Interviewer: The target is a bacterial CBS domain-containing protein, with the sequence MTLREILHAHIPTLTPESTVRDAVDKMDIYQFPALVVVDENLQPKAVITEGDLARAVVQRGHLSQLGTELAWPYASKDPVTMPAEREVSDALHEMLSRGLTILPVTDEGRLAGVVLRVDLMQAMLMDAAEPFADRARESS

The starting minibinder is HLSLEEFEEEMERVLQKALEELERRFDEVIEKYPGNGDEEEIVEELMEVMDKIMEEFKEAMEKLLEEFEEELEEEEQ

This is the structural model for those sequences.
């Protein structure tokens, strides 16, 4: 089972010019707690999470002005990424060992999608369930 | 009597319970090491939680499959 099989391909991205409000709106509309900042060639340059935004609110103390600021300063730069052909188990181990909350998945250096830690765990449970589903179908 | 469709629905419910328990147990482990823990020890404990939950999940799946197969045998009689 590879990352290509489970990645979220339809999560919107940000650019270095995107605002904090853009990030909040996209996370809310798409119900996804993290976004990737890409350059003009769709290469991942940073990641920003709801946690990053929460910390920004605490740091700034000015909630009303935060929304018009760029998201870039609050994003984690040069994120760890993985190619889409990598195995789910390898990706989970990497995310745990590095304490990652989001993993940008690439295809020839360009963003193909994103995965969260929970997506990898769900994929491993689903893979473990497959033999039981197969046995039930054979019995019926 | 449990149809194949009902078996698959129950399988999904068992999976969702396992995922929720896994996330909960991960949070508990992470809370023990608030920023100053040994990274290798944290990863090892998280992997042990994963192995334990996977084991419990497979046991639940085996029980569900046994129930499904028993009901099919009853229908054949």
């Amino acid at each position: 089972m590879t990352l290509r099989e489970i990645l979220h391909a339809h999560i919107p991205t940000l650019t270095p010019e995107s605002t904090v409000r853009d990030a909040v709106d996209k996370m809310d509309i798409y119900q996804f707690p993290a976004l990737v900042v890409v350059d003009e060639n769709l290469q991942p340059k940073a990641v920003i999470t709801e946690g990053d935004l929460a910390r920004a609110v605490v740091q700034r103390g000015h909630l009303s002005q935060l929304g018009t600021e760029l998201a870039w300063p609050y994003a984690s730069k040069d994120p760890v990424t993985m190619p889409a052909e990598r195995e789910v188990s390898d990706a989970l181990h990497e995310m745990l060992s590095r304490g990652l909350t989001i993993l940008p998945v690439t295809d020839e250096g360009r963003l193909a999608g994103v995965v969260l830690r929970v997506d990898l765990m769900q994929a491993m449970l689903m893979d473990a369930a497959e033999p039981f589903a197969d046995r039930a179908r054979e019995s019926s | 009597h449990l149809s194949l469709e009902e078996f698959e629905e129950e399988m999904e419910r068992v999976l969702q319970k396992a995922l929720e328990e896994l996330e909960r147990r991960f949070d508990e482990v992470i809370e023990k090491y608030p920023g100053n823990g040994d990274e290798e020890e944290i990863v090892e404990e998280l992997m042990e939680v994963m192995d334990k939950i996977m084991e419990e999940f497979k046991e639940a799946m085996e029980k569900l499959l046994e129930e499904f197969e028993e009901e099919l045998e009853e229908e054949e009689q």

Designer: All structures and binding outcomes here are computed from modelled interfaces rather than measured.

Interviewer: The first mutant changes the binder's V to A at position 43, M to I at 54 and M to L at 61. On the target, V43 touches S97, M54 touches M124, L125 and A128, and M61 touches F132. Is this neutral for binding?

Designer: No, it's predicted to be beneficial, and becomes the incumbent, the best design so far. A43 adds the target's L96, L61 adds A129, and I54 only grazes its partners. Smaller side chains may let the helices settle closer, as the binder's M47 now reaches H93 and L96, but no single replacement can take the credit.

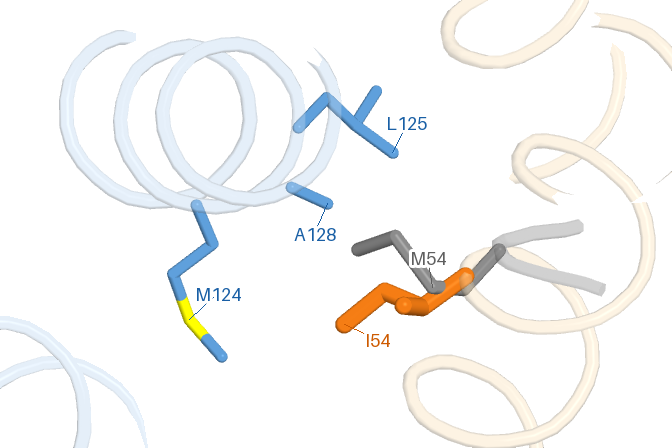
M to I at position 54 near M124, L125 and A128, with the old side chain gray, the new one orange and target residues blue. Each close-up shows one of several predicted models, with close polar atoms joined by dashes; some don't hold up in repeat predictions, and the text doesn't count them.

Interviewer: Next come M to L at position 11, K to E at 52 and F to L at 57. M11 contacts the target's A129 and A133, K52 nothing consistently, and F57 the L125, A128 and A129 patch. Is binding lost?

Designer: No, it's predicted to be preserved, and the incumbent stays. L11 keeps only A133, L57 only L125, and E52 remains uninvolved. The binder's L15 picks up A129, perhaps compensating.

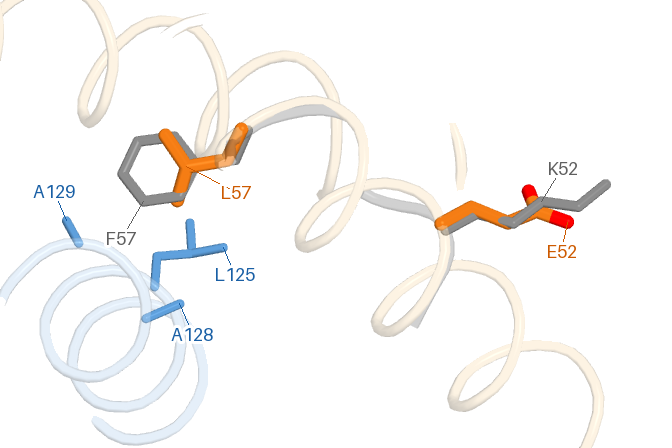
F to L at position 57 and K to E at 52, with the target's L125, A128 and A129.

Interviewer: Binder E69 hydrogen-bonds to S139, and L72 rests on S139 and S140. Is binding impaired by E to I at position 69 with L to G at 72?

Designer: No, it holds in the model, leaving the incumbent in place. I69 merely brushes S139 and G72 loses steady contact, suggesting this edge contributes little.

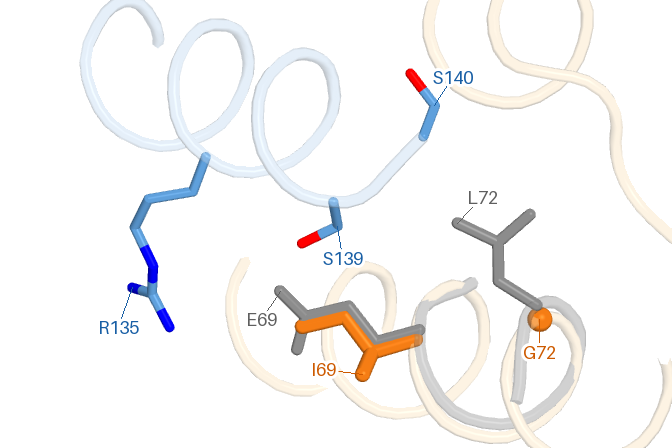
E to I at position 69 and L to G at 72, near R135, S139 and S140.

Interviewer: Take A to I at position 43 and K to N at 58, where A43 meets the target's L96 and S97, and K58 meets F132. Upgrade or downgrade?

Designer: A predicted downgrade, so it's dropped. N58 still touches F132, but I43 keeps only S97, and the binder's M47 loses H93 and L96. Branched isoleucine may prop the helices apart, though the effect of N58 isn't separable.

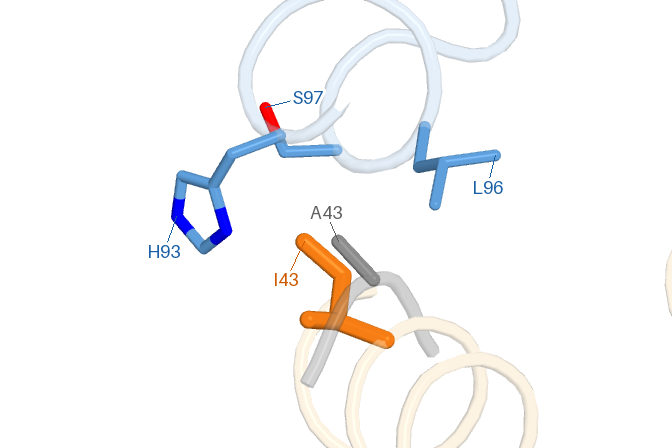
A to I at position 43, beside the target's H93, L96 and S97.

Interviewer: Binder L46 lies against L96, and F57 against L125, A128 and A129. Explain what L to Q at position 46 with F to L at 57 does.

Designer: It enhances predicted binding, making this the new incumbent. Q46 still meets L96, L57 keeps only L125, and the binder's L15 gains A129. L57 brought no gain in different company earlier, which points to Q46 or the pairing. Glutamine can pack with its stem while its amide faces water, but the contacts don't explain the gain.

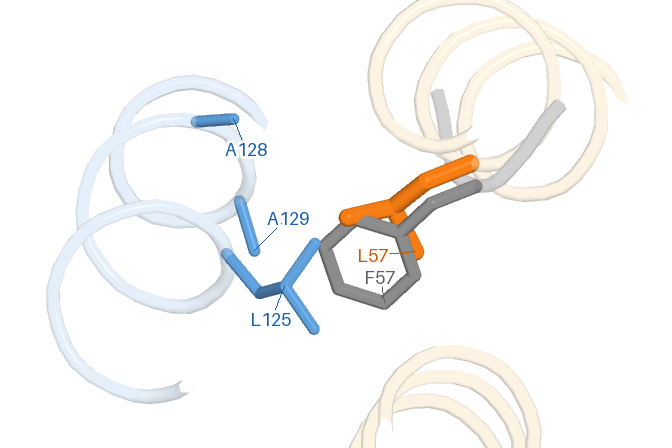
F to L at position 57, facing L125, A128 and A129 of the target.

Interviewer: Now M to A at position 11 and F to Y at 68. M11 touches the target's A133, and F68 its A136. Improvement or regression over the incumbent?

Designer: Neither; it's computed to be on par and isn't kept. A11 loses steady contact, while Y68 retains A136 and hydrogen-bonds to S140. Either both matter little or they cancel.

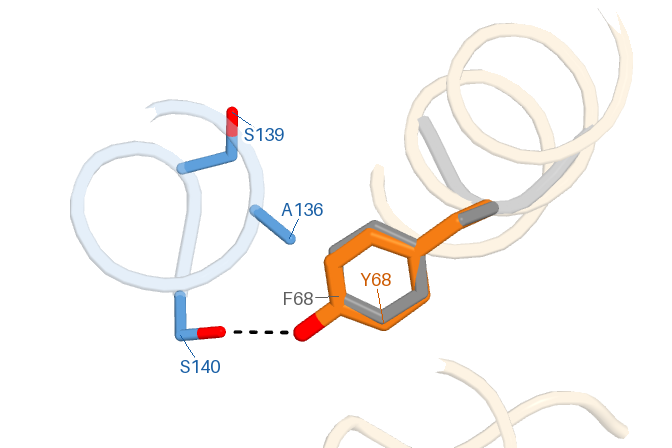
F to Y at position 68, with the target's A136, S139 and S140.

Interviewer: Binder L22 sits on M121, and L61 on A129 and F132. Is L to W at position 22 with L to V at 61 neutral?

Designer: No, it's detrimental in the predictions, and is discarded. W22 spreads over M121, M124 and L125, while V61 loses A129. The binder's A43 also loses L96, and M47 loses L92. Tryptophan may wedge that end open, or valine may be too short.

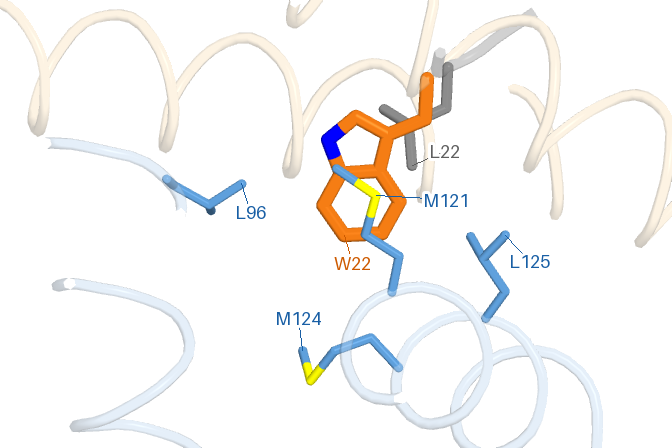
L to W at position 22, among the target's L96, M121, M124 and L125.

Interviewer: Is binding lost with E to D at position 39 and L to E at 57? E39 just skims the target's S97, and L57 contacts L125.

Designer: No, predicted binding is preserved, with no change of incumbent. Both keep those contacts. Tolerating a charge suggests that position 57 is partly exposed to water.

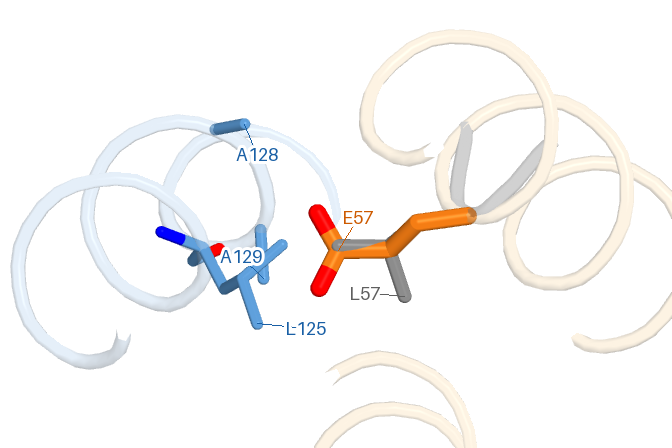
L to E at position 57, next to the target's L125, A128 and A129.

Interviewer: Consider L to F at position 22, Q to G at 46 and I to T at 53. L22 touches the target's M121, Q46 touches L96, and I53 grazes L125. Is binding impaired?

Designer: No, the model has it level, so the incumbent stands. G46 nearly lets go of L96, T53 still grazes L125, and F22 reaches both M121 and L96. The ring may cover what glycine vacates.

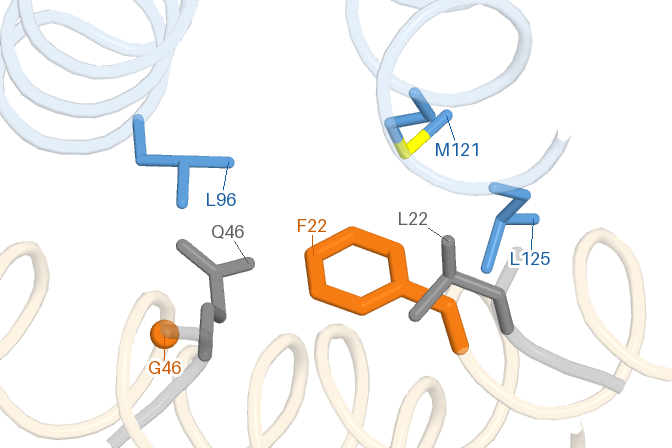
L to F at position 22 and Q to G at 46, around L96, M121 and L125.

Interviewer: What about L to V at position 15, M to L at 50 and E to Q at 62? On the target, L15 contacts L125 and A129, M50 contacts M124 and L125, and E62 lies on F132 and forms a salt bridge with R135. Upgrade or downgrade?

Designer: Neither; a predicted sideways move, not adopted. V15 shifts to M126, L50 keeps M124, and Q62 stays on F132 while hydrogen-bonding to R135. The charge at 62 seems dispensable.

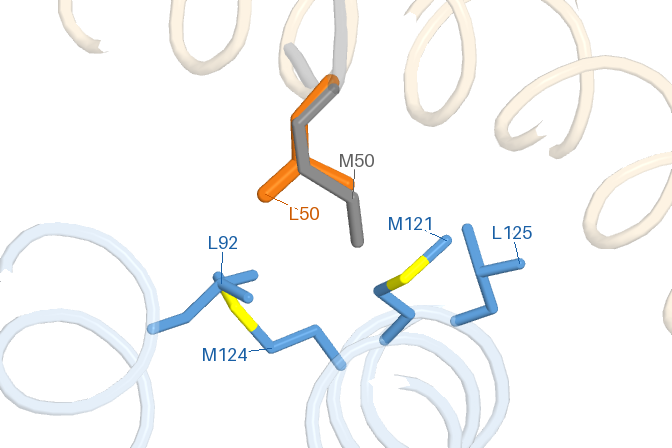
M to L at position 50, with the target's L92, M121, M124 and L125.

Interviewer: Binder L22 touches M121, and F26 touches L96 and M121. Explain what L to S at position 22 with F to M at 26 does.

Designer: It leaves predicted binding, and the incumbent, unchanged. S22 only brushes M121 and L125, but M26 keeps both partners. The binder's A18, M50 and I54 gain contacts nearby, perhaps making up for the lost leucine.

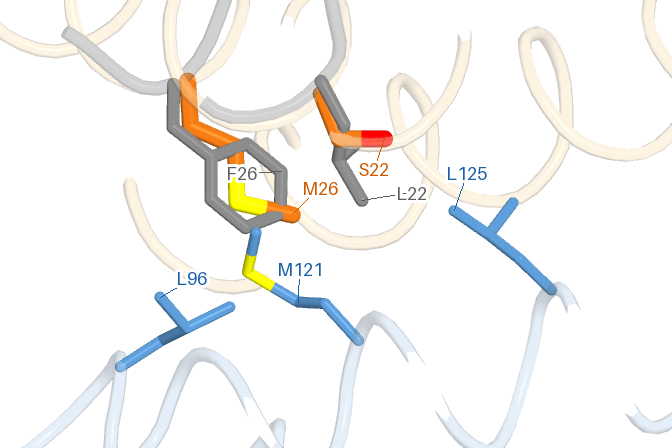
F to M at position 26 and L to S at 22, near L96, M121 and L125.

Interviewer: Next, I to Y at position 54, L to V at 61 and E to K at 69. I54 lightly touches the target's M124, L125 and A128, L61 meets A129 and F132, and E69 hydrogen-bonds to S139. Improvement or regression?

Designer: A large predicted regression, so it's rejected. Y54 presses on M124 and A128 and hydrogen-bonds to D127. V61 loses A129, K69 loses the hydrogen bond, and the binder's E62 loses its salt bridge to R135. Tyrosine may be too bulky here, but V61 has now appeared in two weaker mutants, and lysine could repel R135.

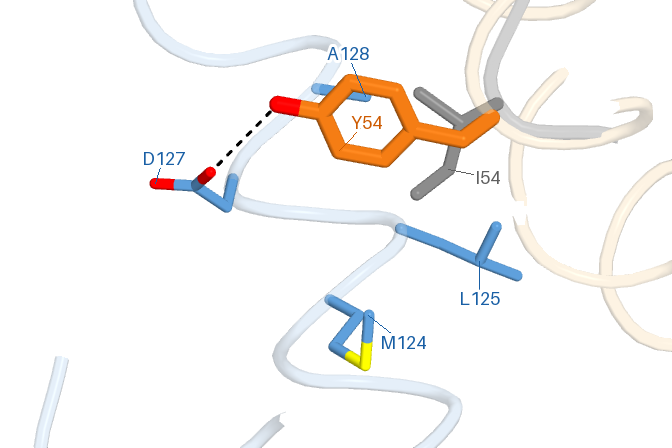
I to Y at position 54, facing the target's M124, L125, D127 and A128.

Interviewer: Suppose we make L to M at position 22, F to W at 26 and I to L at 54. L22 touches the target's M121, F26 touches L96 and M121, and I54 skims M124, L125 and A128. Is that neutral?

Designer: No, it's computed to be detrimental, and we keep the incumbent. M22 adds L125, W26 adds L92, and L54 settles on M124 and L125, while the binder's M50 loses L125. Crowding is plausible, though the contacts don't single out a cause.

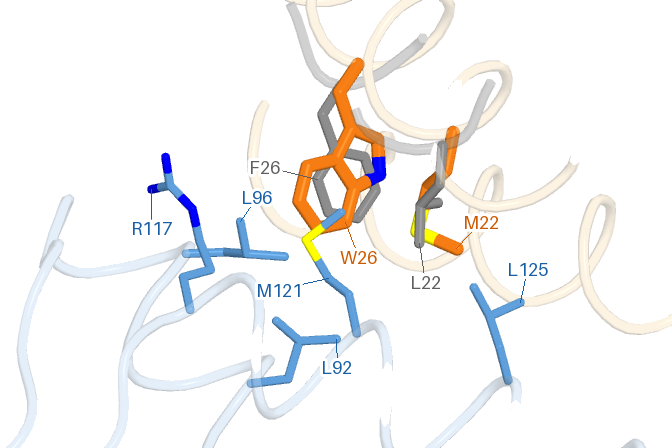
F to W at position 26 and L to M at 22, with L92, L96, M121 and L125.

Interviewer: Is binding lost with L to N at position 4, F to M at 7 and A to Q at 43? On the target, L4 covers A136 and R137, F7 covers F132 and A136, and A43 meets L96 and S97.

Designer: Yes, predicted binding declines sharply, ruling this mutant out. N4 only grazes S140, M7 only grazes A136, and the binder's F68 loses A136 too. Q43 keeps its partners, but the binder's M47 loses L92. Losing nonpolar cover at one end while adding bulk at the other may unsettle both.

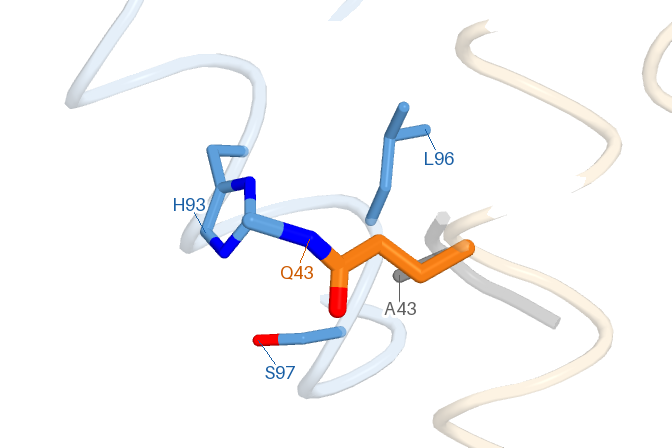
A to Q at position 43, beside H93, L96 and S97 of the target.

Interviewer: Now L to A at position 4, L to F at 19 and L to A at 57. L4 touches the target's A136 and R137, L19 touches V118, M121 and L125, and L57 touches L125. Is binding impaired?

Designer: No, it's expected to be preserved, and the incumbent remains. A4 keeps R137, F19 keeps all its partners, and A57 loses steady contact. Leucine at 4 looks optional, which shifts suspicion in the previous mutant toward M7 and Q43, though asparagine could still hurt.

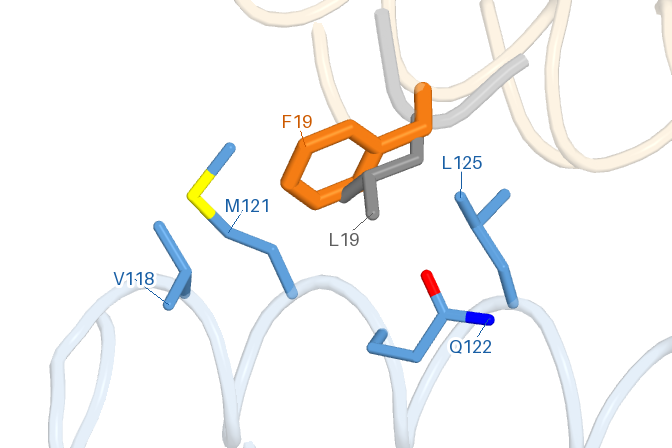
L to F at position 19, against the target's V118, M121, Q122 and L125.

Interviewer: Binder L65 rests on R135 and A136, and L72 on S139. Is L to Y at position 65 with L to E at 72 an upgrade or a downgrade?

Designer: Neither in the model, so it isn't carried forward. Y65 keeps both partners and hydrogen-bonds to S139, while E72 skims S139 and S140. An exposed hydrogen bond probably earns little, since water competes for it.

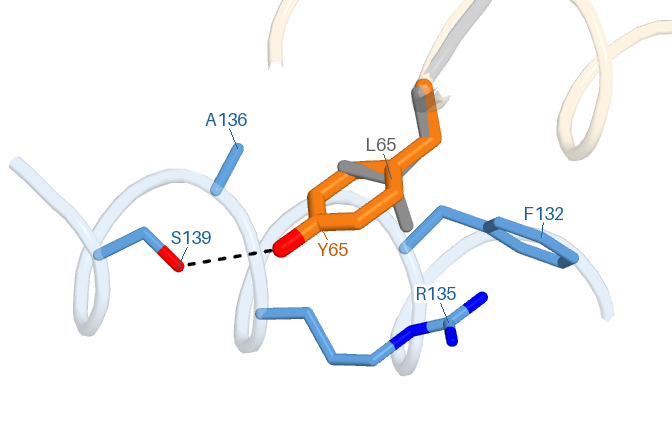
L to Y at position 65, near the target's F132, R135, A136 and S139.

Interviewer: Explain what L to M at position 65 with E to Y at 69 does, given that L65 touches the target's R135 and A136, and E69 hydrogen-bonds to S139.

Designer: It leaves computed binding unchanged, and the incumbent holds. M65 adds F132, while Y69 only brushes R135 and S139. Again, the hydrogen bond from 69 appears unnecessary.

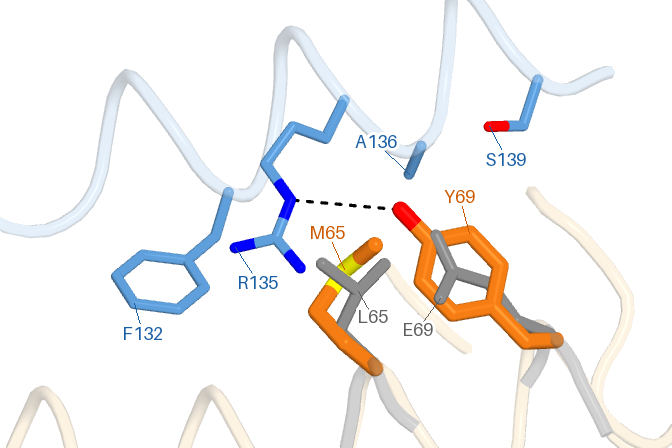
L to M at position 65 and E to Y at 69, with F132, R135, A136 and S139.

Interviewer: Take L to W at position 22, M to Y at 47 and M to L at 50. On the target, L22 meets M121, M47 meets L92, H93 and L96, and M50 meets M124 and L125. Improvement or regression?

Designer: A predicted regression, so it's set aside. Y47 hydrogen-bonds to H93 and keeps L96 but loses L92, and L50 hardly reaches M124. W22 again spans M121, M124 and L125, and again the binder's A43 loses L96. That repetition makes tryptophan a suspect, though Y47 may contribute.

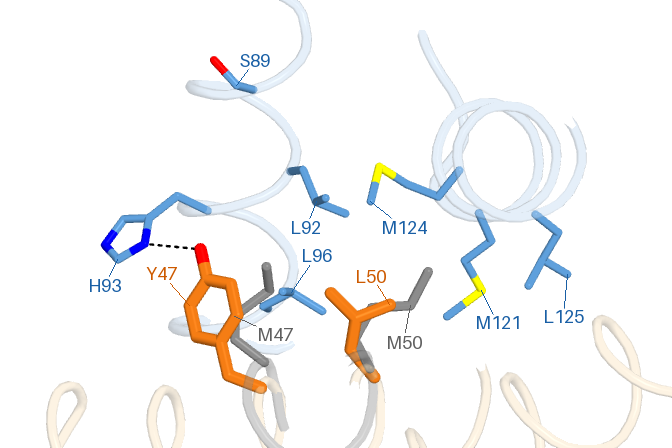
M to Y at position 47 and M to L at 50, near L92, H93, L96 and M124.

Interviewer: Is it neutral to make E to V at position 39, L to I at 57 and E to G at 62? E39 grazes the target's S97, L57 touches L125, and E62 contacts F132 and bridges to R135.

Designer: Yes, neutral by prediction, so the incumbent is retained. V39 and I57 keep the same contacts, while G62 loses the salt bridge and only brushes F132. The binder's E69 pairs with R135 instead, possibly compensating.

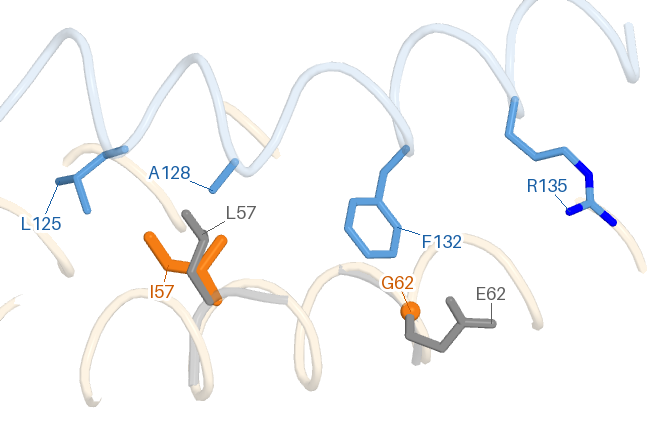
L to I at position 57 and E to G at 62, with L125, A128, F132 and R135.

Interviewer: Which design is best overall?

Designer: The fifth mutant, predicted to bind better than the start through a confidently modelled interface. It carries V to A at position 43, L to Q at 46, M to I at 54, F to L at 57 and M to L at 61.

Its sequence is HLSLEEFEEEMERVLQKALEELERRFDEVIEKYPGNGDEEEIAEEQMEVMDKIIEELKEALEKLLEEFEEELEEEEQ

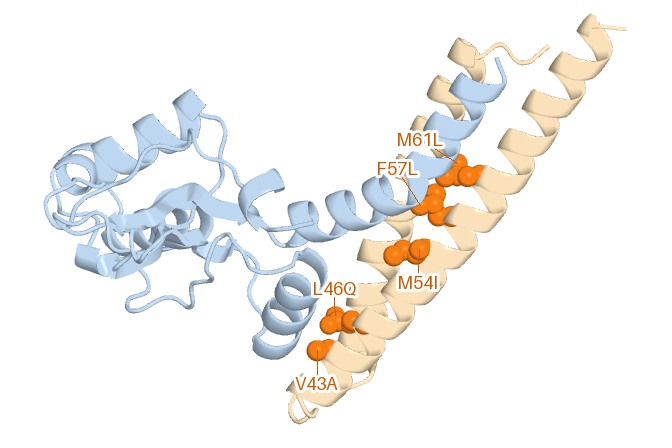
The final complex, with the target pale blue, the binder pale orange and side chains that differ from the start as orange spheres.

Interviewer: What does this target want from a binder?

Designer: The predictions favor two helices laying mostly nonpolar side chains along the target's helical face, although every lesson comes from combined replacements. At one end, they favor a small residue at binder position 43 and methionine at 47, against the target's L92, H93, L96 and S97. In the middle, medium or aromatic nonpolar residues at 19 and 26, with aliphatic ones at 15, 50 and 54, cover M121 through L125. At the other end, F7 and L61 cover F132 and its neighboring alanines.

Binder positions 39, 57, 62 and 72 look permissive, and extra hydrogen bonds bring no clear predicted gain. The models argue against larger residues at 43, tryptophan at 22 and valine at 61, and, less firmly, against W26, Y47, Y54 or giving up F7. Here, a close fit appears to matter more than extra bulk.